Student: The target is Carrier domain-containing protein, with this sequence: MNNPLELDSVISSTQEILAQLLVLDRGDVTEHSSIVDDLSADSLDIVDLSFQLGRQYGCTLPKTSVLDHAVAVFGDATRFIEKGRITQDGVALLEQSLSAYAPGQLHVGMQPGDVFSATTVRNWALQCHNVFNHLPETCPECGAAHAQLNERQQVVCGGCSARLTPLDGDSISRLLVEQYAATQLKASA

The starting minibinder is: MAFSFLELLQDHTRRILATGAFSPELQARFLHARAFLRPYDQRITDVRESSRLIDELLDAMDRAQ

A model of the two together, with the target as the first chain:
């Protein structure tokens, strides 16, 4: 089904959650703010952000790294992270992930802390928005193929108004890794 | 997410356990996070490890009071 979420709306929700969570003025939280470096969020704040976004939109955001899913699929731990630093494949996969890092946002050789420092409010909003690209093809309750927003900005079936739930975020991350793997085989041909 | 926020949380929990830098604020924050994770303990392996470490930390904080 179509994704009825507007990215700017999800960005606004993410900014509001972070401002309230971190006790900041709403105007001090921009879409380009680094969650860690600019807003001083710690691991507990990030857990809270993930669950508040999931609760608000009715989804389950990824809880494990897309790179960990990639290791499981490819079976080679060093392909994506070598000696604690991301590889070229690691950067490429992250740019194609739910967080959709922009070209030039990440660099080969970054450690986990560097990646968290580069991660912005916009990246978190993109993750939440993009999870809804993975709604079921048809409503499981009535079979309609159209999703829309209700008055509470929740994703519902256009035919019966049942809440629609996308595939969970870790399952989506695994699908994206499998798509990445498929492009690597074709590029080799 | 680029890297697992659960790994970041596990590392944070381990550092507090190792240093013993406890506070009532940290205890309240970890109790809140534990509550968020609880529904996922049996469904997601990485959540289960994070929950185990947080329970260990909360027990250590209770013993230190």
């Amino acid at each position: 089904m179509n994704n009825p979420l507007e990215l700017d709306s999800v960005i606004s929700s993410t900014q509001e959650i972070l401002a309230q969570l971190l006790v900041l003025d709403r105007g001090d939280v921009t879409e380009h703010s680094s969650i860690v470096d600019d807003l001083s969020a710690d691991s507990l704040d990030i857990v809270d952000l993930s669950f508040q976004l999931g609760r608000q939109y009715g989804c389950t955001l990824p809880k494990t790294s897309v790179l960990d899913h990639a290791v499981a699929v490819f079976g080679d731990a060093t392909r994506f992270i070598e000696k604690g630093r991301i590889t070229q494949d690691g950067v490429a996969l992250l740019e194609q992930s739910l967080s959709a890092y922009a070209p030039g946002q990440l660099h080969v050789g970054m450690q986990p802390g560097d990646v968290f420092s580069a991660t912005t409010v916009r990246n978190w909003a993109l993750q939440c928005h993009n999870v809804f690209n993975h709604l079921p093809e048809t409503c499981p309750e009535c079979g309609a193929a159209h999703a829309q927003l209700n008055e509470r900005q929740q994703v519902v079936c256009g035919g019966c108004s049942a809440r629609l739930t996308p595939l969970d975020g870790d399952s989506i991350s695994r699908l994206l890794v499998e798509q990445y793997a498929a492009t690597q085989l074709k590029a080799s041909a | 997410m680029a890297f697992s926020f659960l790994e970041l949380l596990q590392d944070h929990t381990r550092r507090i356990l190792a240093t013993g830098a406890f506070s009532p604020e940290l205890q309240a924050r970890f109790l809140h996070a534990r509550a968020f994770l609880r529904p996922y303990d049996q469904r997601i392996t990485d959540v289960r490890e994070s929950s185990r470490l947080i329970d260990e930390l909360l027990d250590a904080m209770d013993r230190a009071q």

Tutor: All structures and binding effects here are model predictions, so experiments might show something different.

Student: The first trial makes A2H and L8W in the binder. A2, in a loop, touches target L94, Y101 and V115 and makes a backbone hydrogen bond to target S65. L8, in helix 1, rests on target F116. What happens?

Tutor: The modelled interface deteriorates sharply, leaving no reliable pose. The larger side chains may crowd the site, but their effects can't be separated. The starting design remains the baseline.

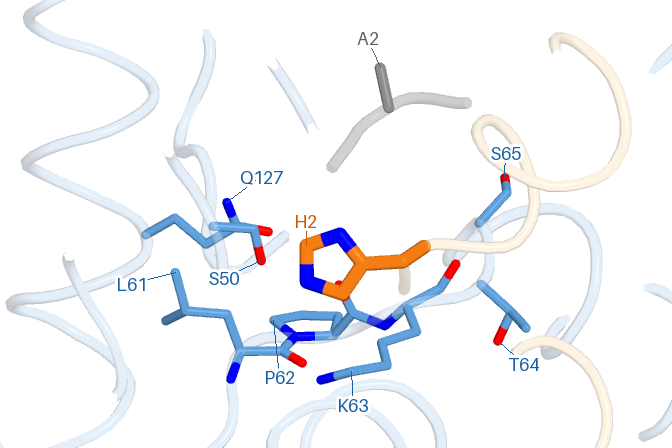
A2H is overlaid on the baseline pose near target K63, T64 and S65, with the old side chain gray, the new one orange and target residues blue. Each close-up shows one of several predicted models, with close polar atoms joined by dashes; the text goes by what most predictions agree on, which may be fewer bonds.

Student: What about F3Y with A33G? Loop residue F3 lies against target F116, while A33 in helix 2 grazes target L44.

Tutor: The pair scores below the baseline, and its placement is uncertain. The added hydroxyl may suit a nonpolar surface poorly, or glycine may loosen the helix.

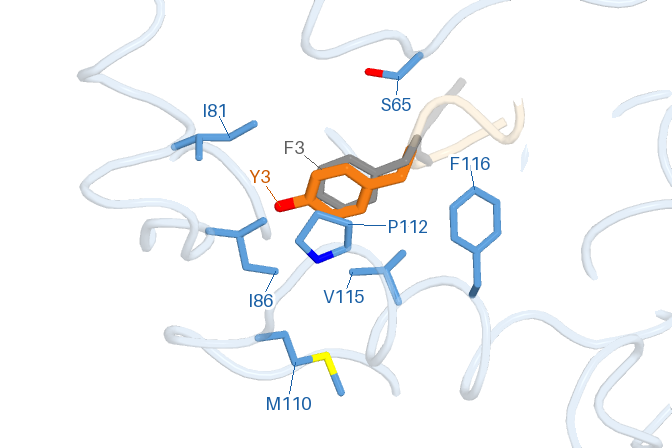
F3Y is shown with target I81, P112, V115 and F116.

Student: R29 in helix 2 forms salt bridges with target D42 and D45 and leans on target L44. How does R29M fare?

Tutor: It scores far below the baseline, with no dependable pose. Methionine keeps a long nonpolar chain but has no charge, which suggests that pairing with the two aspartates is what matters.

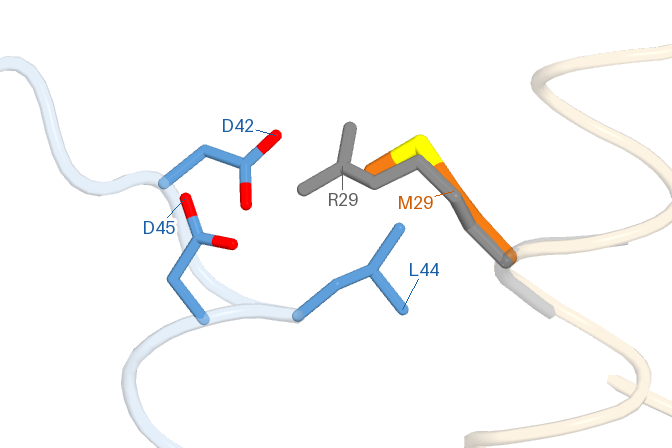
R29M is overlaid on the baseline pose beside target D42, L44 and D45.

Student: And A2L with R29E, changing the alanine beside target L94, Y101 and V115 along with that salt-bridging arginine?

Tutor: The modelled interface deteriorates greatly, and the binder can't be placed reliably. Glutamate probably repels the target's aspartates, though leucine's share is unknown.

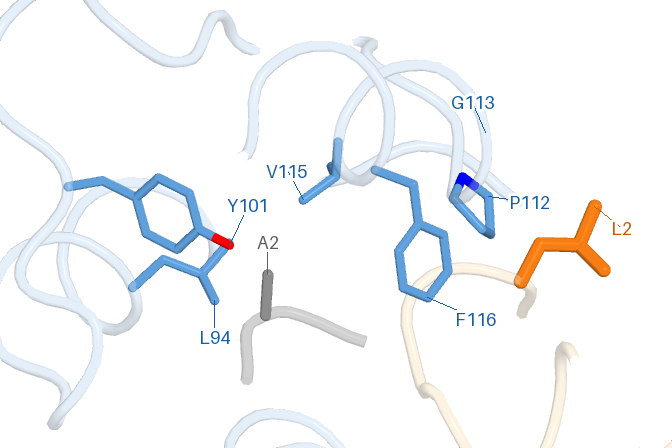
A2L is overlaid on the baseline pose among target L94, Y101 and V115.

Student: F5 in helix 1 nestles against target I46, V47, S50 and K63. What does F5R do?

Tutor: It scores below the baseline. Arginine touches target I46 and W124 and hydrogen bonds to target Q127 and the backbone of P62. Those bonds apparently don't repay replacing an aromatic ring with a charge in a largely nonpolar pocket.

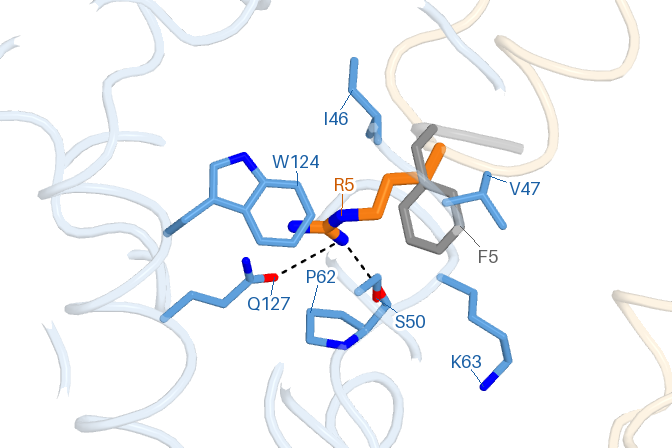
F5R is shown with target I46, P62, W124 and Q127.

Student: Next come L6D and D46Q. L6 in helix 1 contacts target K63, and binder D46 in helix 3 just brushes target T64.

Tutor: This variant falls far below the baseline and has no trustworthy pose. Aspartate offers less nonpolar surface than leucine and favors helices less, which could contribute, but neither substitution is tested alone.

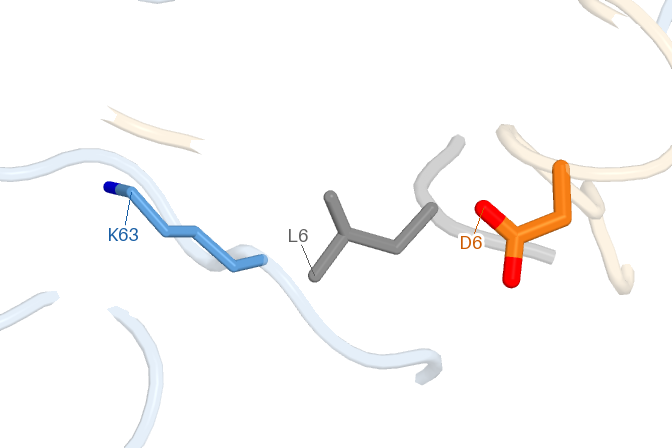
L6D is overlaid on the baseline pose next to target K63.

Student: What of R29W with F36Y? R29 pairs with target D42 and D45, and F36 in helix 2 sits against target D48 and F51.

Tutor: The modelled interface deteriorates severely, and no clear pose emerges. Tryptophan can't form the salt bridges, a loss that could explain the result whatever tyrosine does.

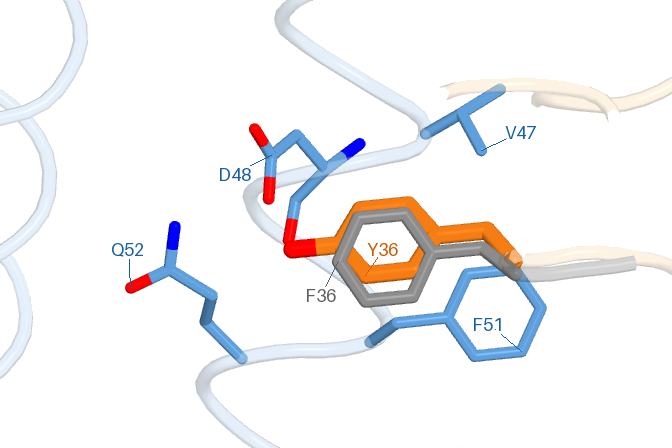
F36Y is overlaid on the baseline pose near target D48 and F51.

Student: Suppose those same residues, facing the target's aspartates and F51, become R29M and F36R.

Tutor: Again the variant scores far below the baseline, without a settled pose. R29M does that alone, so this says little about arginine at position 36.

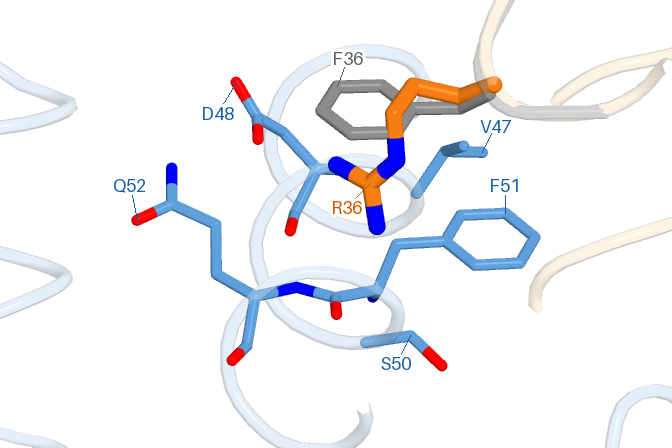
F36R is overlaid on the baseline pose near target V47, D48 and F51.

Student: How about A2T with F36D? The alanine touches target L94, Y101 and V115, and the phenylalanine target D48 and F51.

Tutor: There is a large deterioration in the modelled interface, and the new contacts are uncertain. Aspartate may be repelled by target D48, while branched threonine may fit poorly.

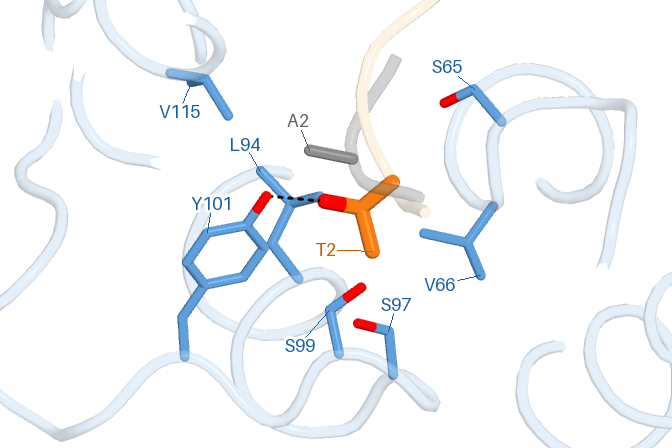
A2T is shown with target S65, L94, Y101 and V115.

Student: Another trial pairs L9Y with F30I. L9 in helix 1 meets target S43, L44 and V47, and F30 in helix 2 also meets that L44.

Tutor: It scores far below the baseline, with no reliable placement. Reshaping both side chains plausibly spoils the fit around target L44, though either could be responsible.

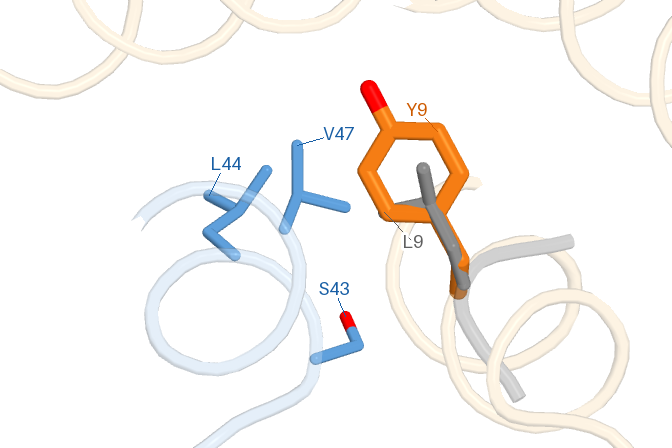
L9Y is shown with target S43, L44 and V47.

Student: What about F5Y with Y40W? F5 occupies the pocket at target I46, V47, S50 and K63, and loop residue Y40 touches target F51.

Tutor: The modelled interface improves greatly, and both substitutions enter the baseline. Y5 keeps those neighbors, reaches target W124 and hydrogen bonds to target S50, while W40 lies against target T60 and K63. Binder F3, L9 and L37 lose contact with target F116, V47 and F51, respectively. The larger rings may seat the binder better, but this trial can't divide the credit.

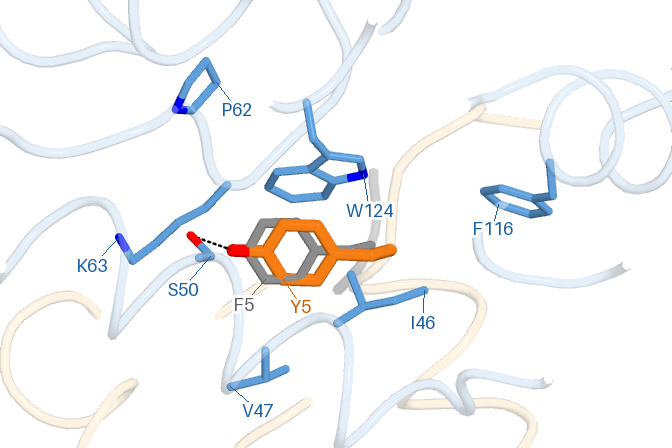
F5Y is shown with target I46, V47, S50, K63 and W124.

Student: Then come F30L and R43Y. F30 touches target L44, and loop residue R43 has a salt bridge to target D168.

Tutor: Together they score below the new baseline. L30 still touches target L44, but Y43 finds no steady partner, and binder V47 leaves target K63. The lost salt bridge may be the cost, despite added contacts from binder M1 and F3.

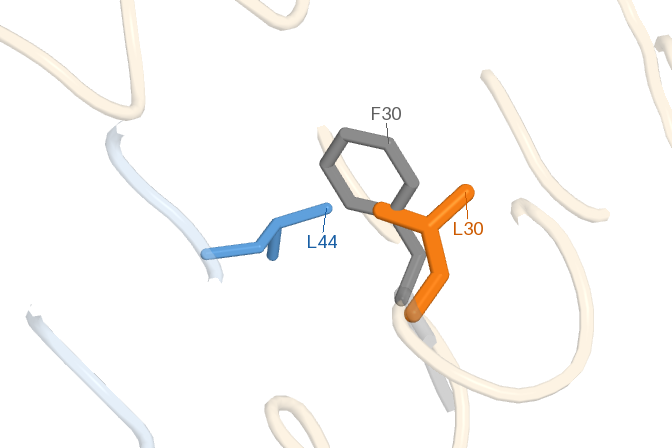
F30L is shown beside target L44.

Student: And A2R with H12Q? A2 now only skims target S65, D68, I81 and P112. H12 in helix 1 touches target D42 and L44 and hydrogen bonds to target S43.

Tutor: The modelled interface is essentially unchanged, so the baseline stays. R2 makes only glancing contact, while Q12 hydrogen bonds to target D42 and S43. Glutamine seems able to fill histidine's polar role.

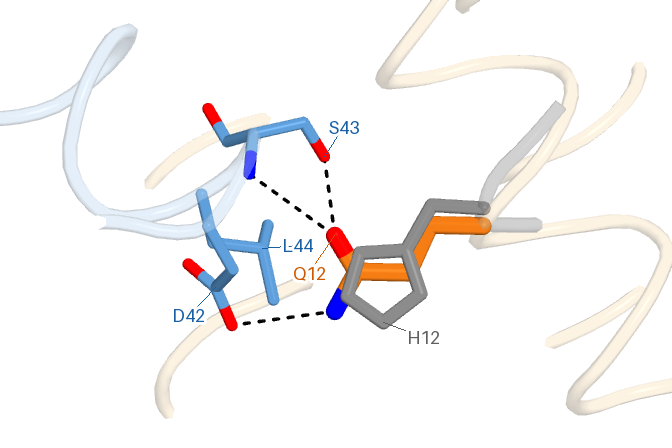
H12Q is shown with target D42, S43 and L44.

Student: What happens with F3I and V47E? F3 now sits among target L67, I81, I86, Q111, P112 and V115. Binder V47, in helix 3, touches target K63.

Tutor: The result is far below the baseline. I3 contacts only target P112 and F116, while E47 adds a salt bridge to target K63. Withdrawing the ring from its nonpolar pocket likely outweighs that gain, although the substitutions aren't separated.

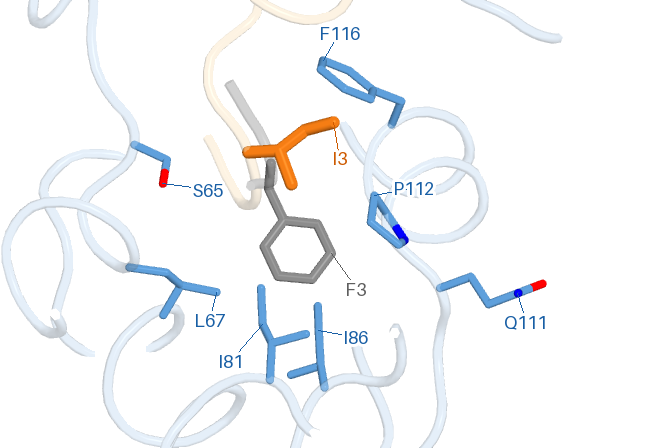
F3I is shown with target L67, I81, I86, P112 and F116.

Student: F36 currently contacts target V47, S50, F51 and K63. How does F36I do alone?

Tutor: It scores far above the baseline and is carried forward. I36 fits against target V47, D48 and F51, and binder V47 loses its contact with target K63. A compact, branched hydrophobic side chain may suit this stretch of target helix better than a ring.

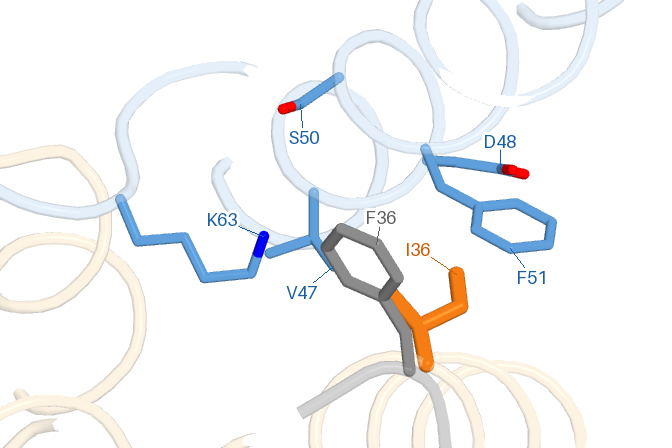
F36I is shown with target V47, D48 and F51.

Student: Next are H12R and W40Y. H12 touches target D42 and L44 and hydrogen bonds to target S43, while W40 rests on target T60 and K63.

Tutor: The modelled interface deteriorates steeply. R12 forms a salt bridge with target D42 but loses the bond to S43, and Y40 returns to target F51. Either the lost hydrogen bond or the smaller ring could be responsible.

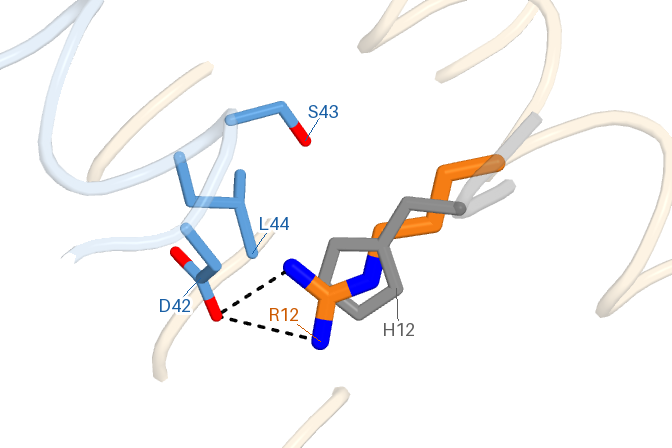
H12R is shown with target D42, S43 and L44.

Student: What about Y5F with P39T? Y5 touches target I46, V47, K63 and W124 and hydrogen bonds to target S50. P39 in helix 2 has no lasting target contact.

Tutor: The modelled interface improves, making this the baseline. F5 contacts target I46, V47, S50 and W124, so the hydroxyl appears dispensable, and T39 just grazes target F51. Binder M1 gains target G84 and P112, and W40 trades target T60 for V47. Replacing proline may relax the helix, but neither substitution is isolated.

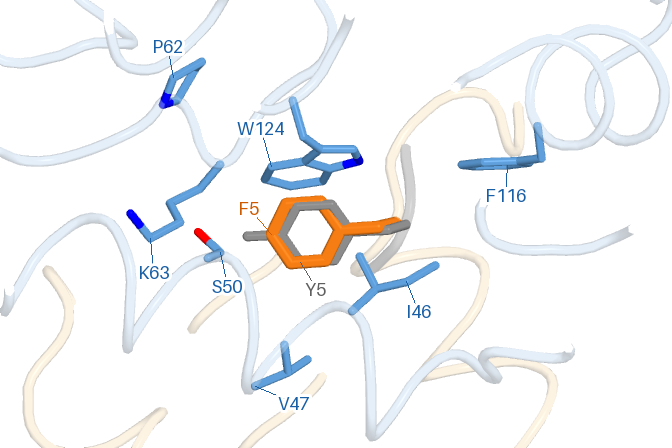
Y5F is shown with target I46, V47, S50 and W124.

Student: And T39Y, at the threonine that grazes target F51?

Tutor: It scores far below the baseline. Y39 lies against target F51 and R55, but binder M1 loses target G84 and binder I44 loses target K63. Other contacts form, so the contacts alone don't explain the drop; the bulky ring may shift the binder.

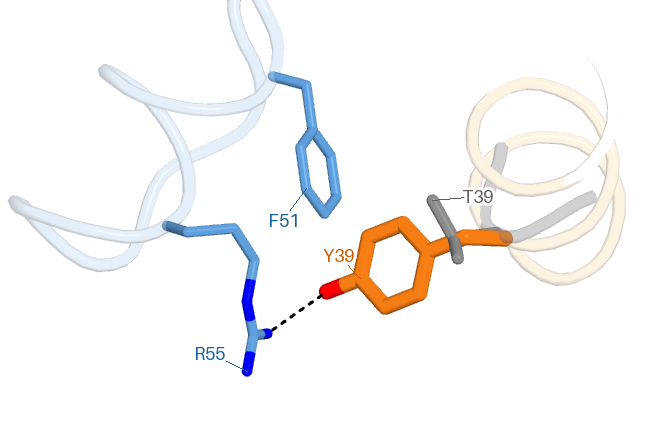
T39Y is shown with target F51 and R55.

Student: Which design comes out best overall?

Tutor: The one carrying F36I, P39T and Y40W, with phenylalanine back at position 5. It scores far above the start and has a confidently predicted interface: MAFSFLELLQDHTRRILATGAFSPELQARFLHARAILRTWDQRITDVRESSRLIDELLDAMDRAQ

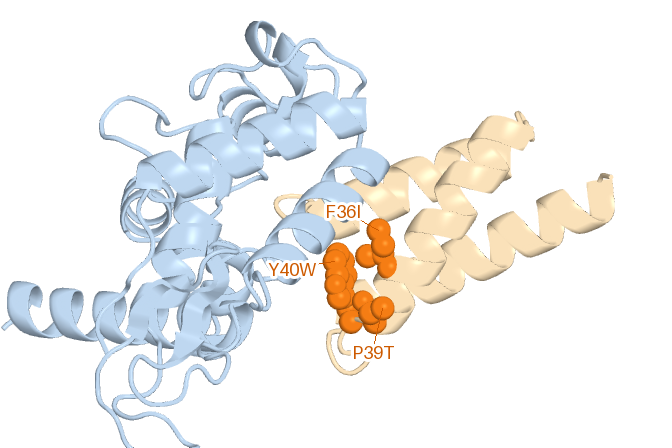
The whole complex shows the target in pale blue and the binder in pale orange, with I36, T39 and W40 as orange spheres.

Student: So what does this target want from a binder?

Tutor: The predictions favor phenylalanine at binder position 3, among target L67, I81, I86 and V115, and at position 5, against target I46, V47 and W124. They favor compact isoleucine at 36 and tryptophan at 40 around target V47 and F51, with binder L9 and F30 enclosing target L44. On the polar side, they favor arginine at 29 for target D42 and D45, and a neutral hydrogen-bonding residue at 12, histidine or glutamine, for target S43.

The clearest things to avoid for predicted binding are losing the positive charge at 29, putting arginine at 5, and replacing the small threonine at 39 with a bulky ring. Paired substitutions also caution, less directly, against aspartate at 6 or 36 and against removing the ring at 3.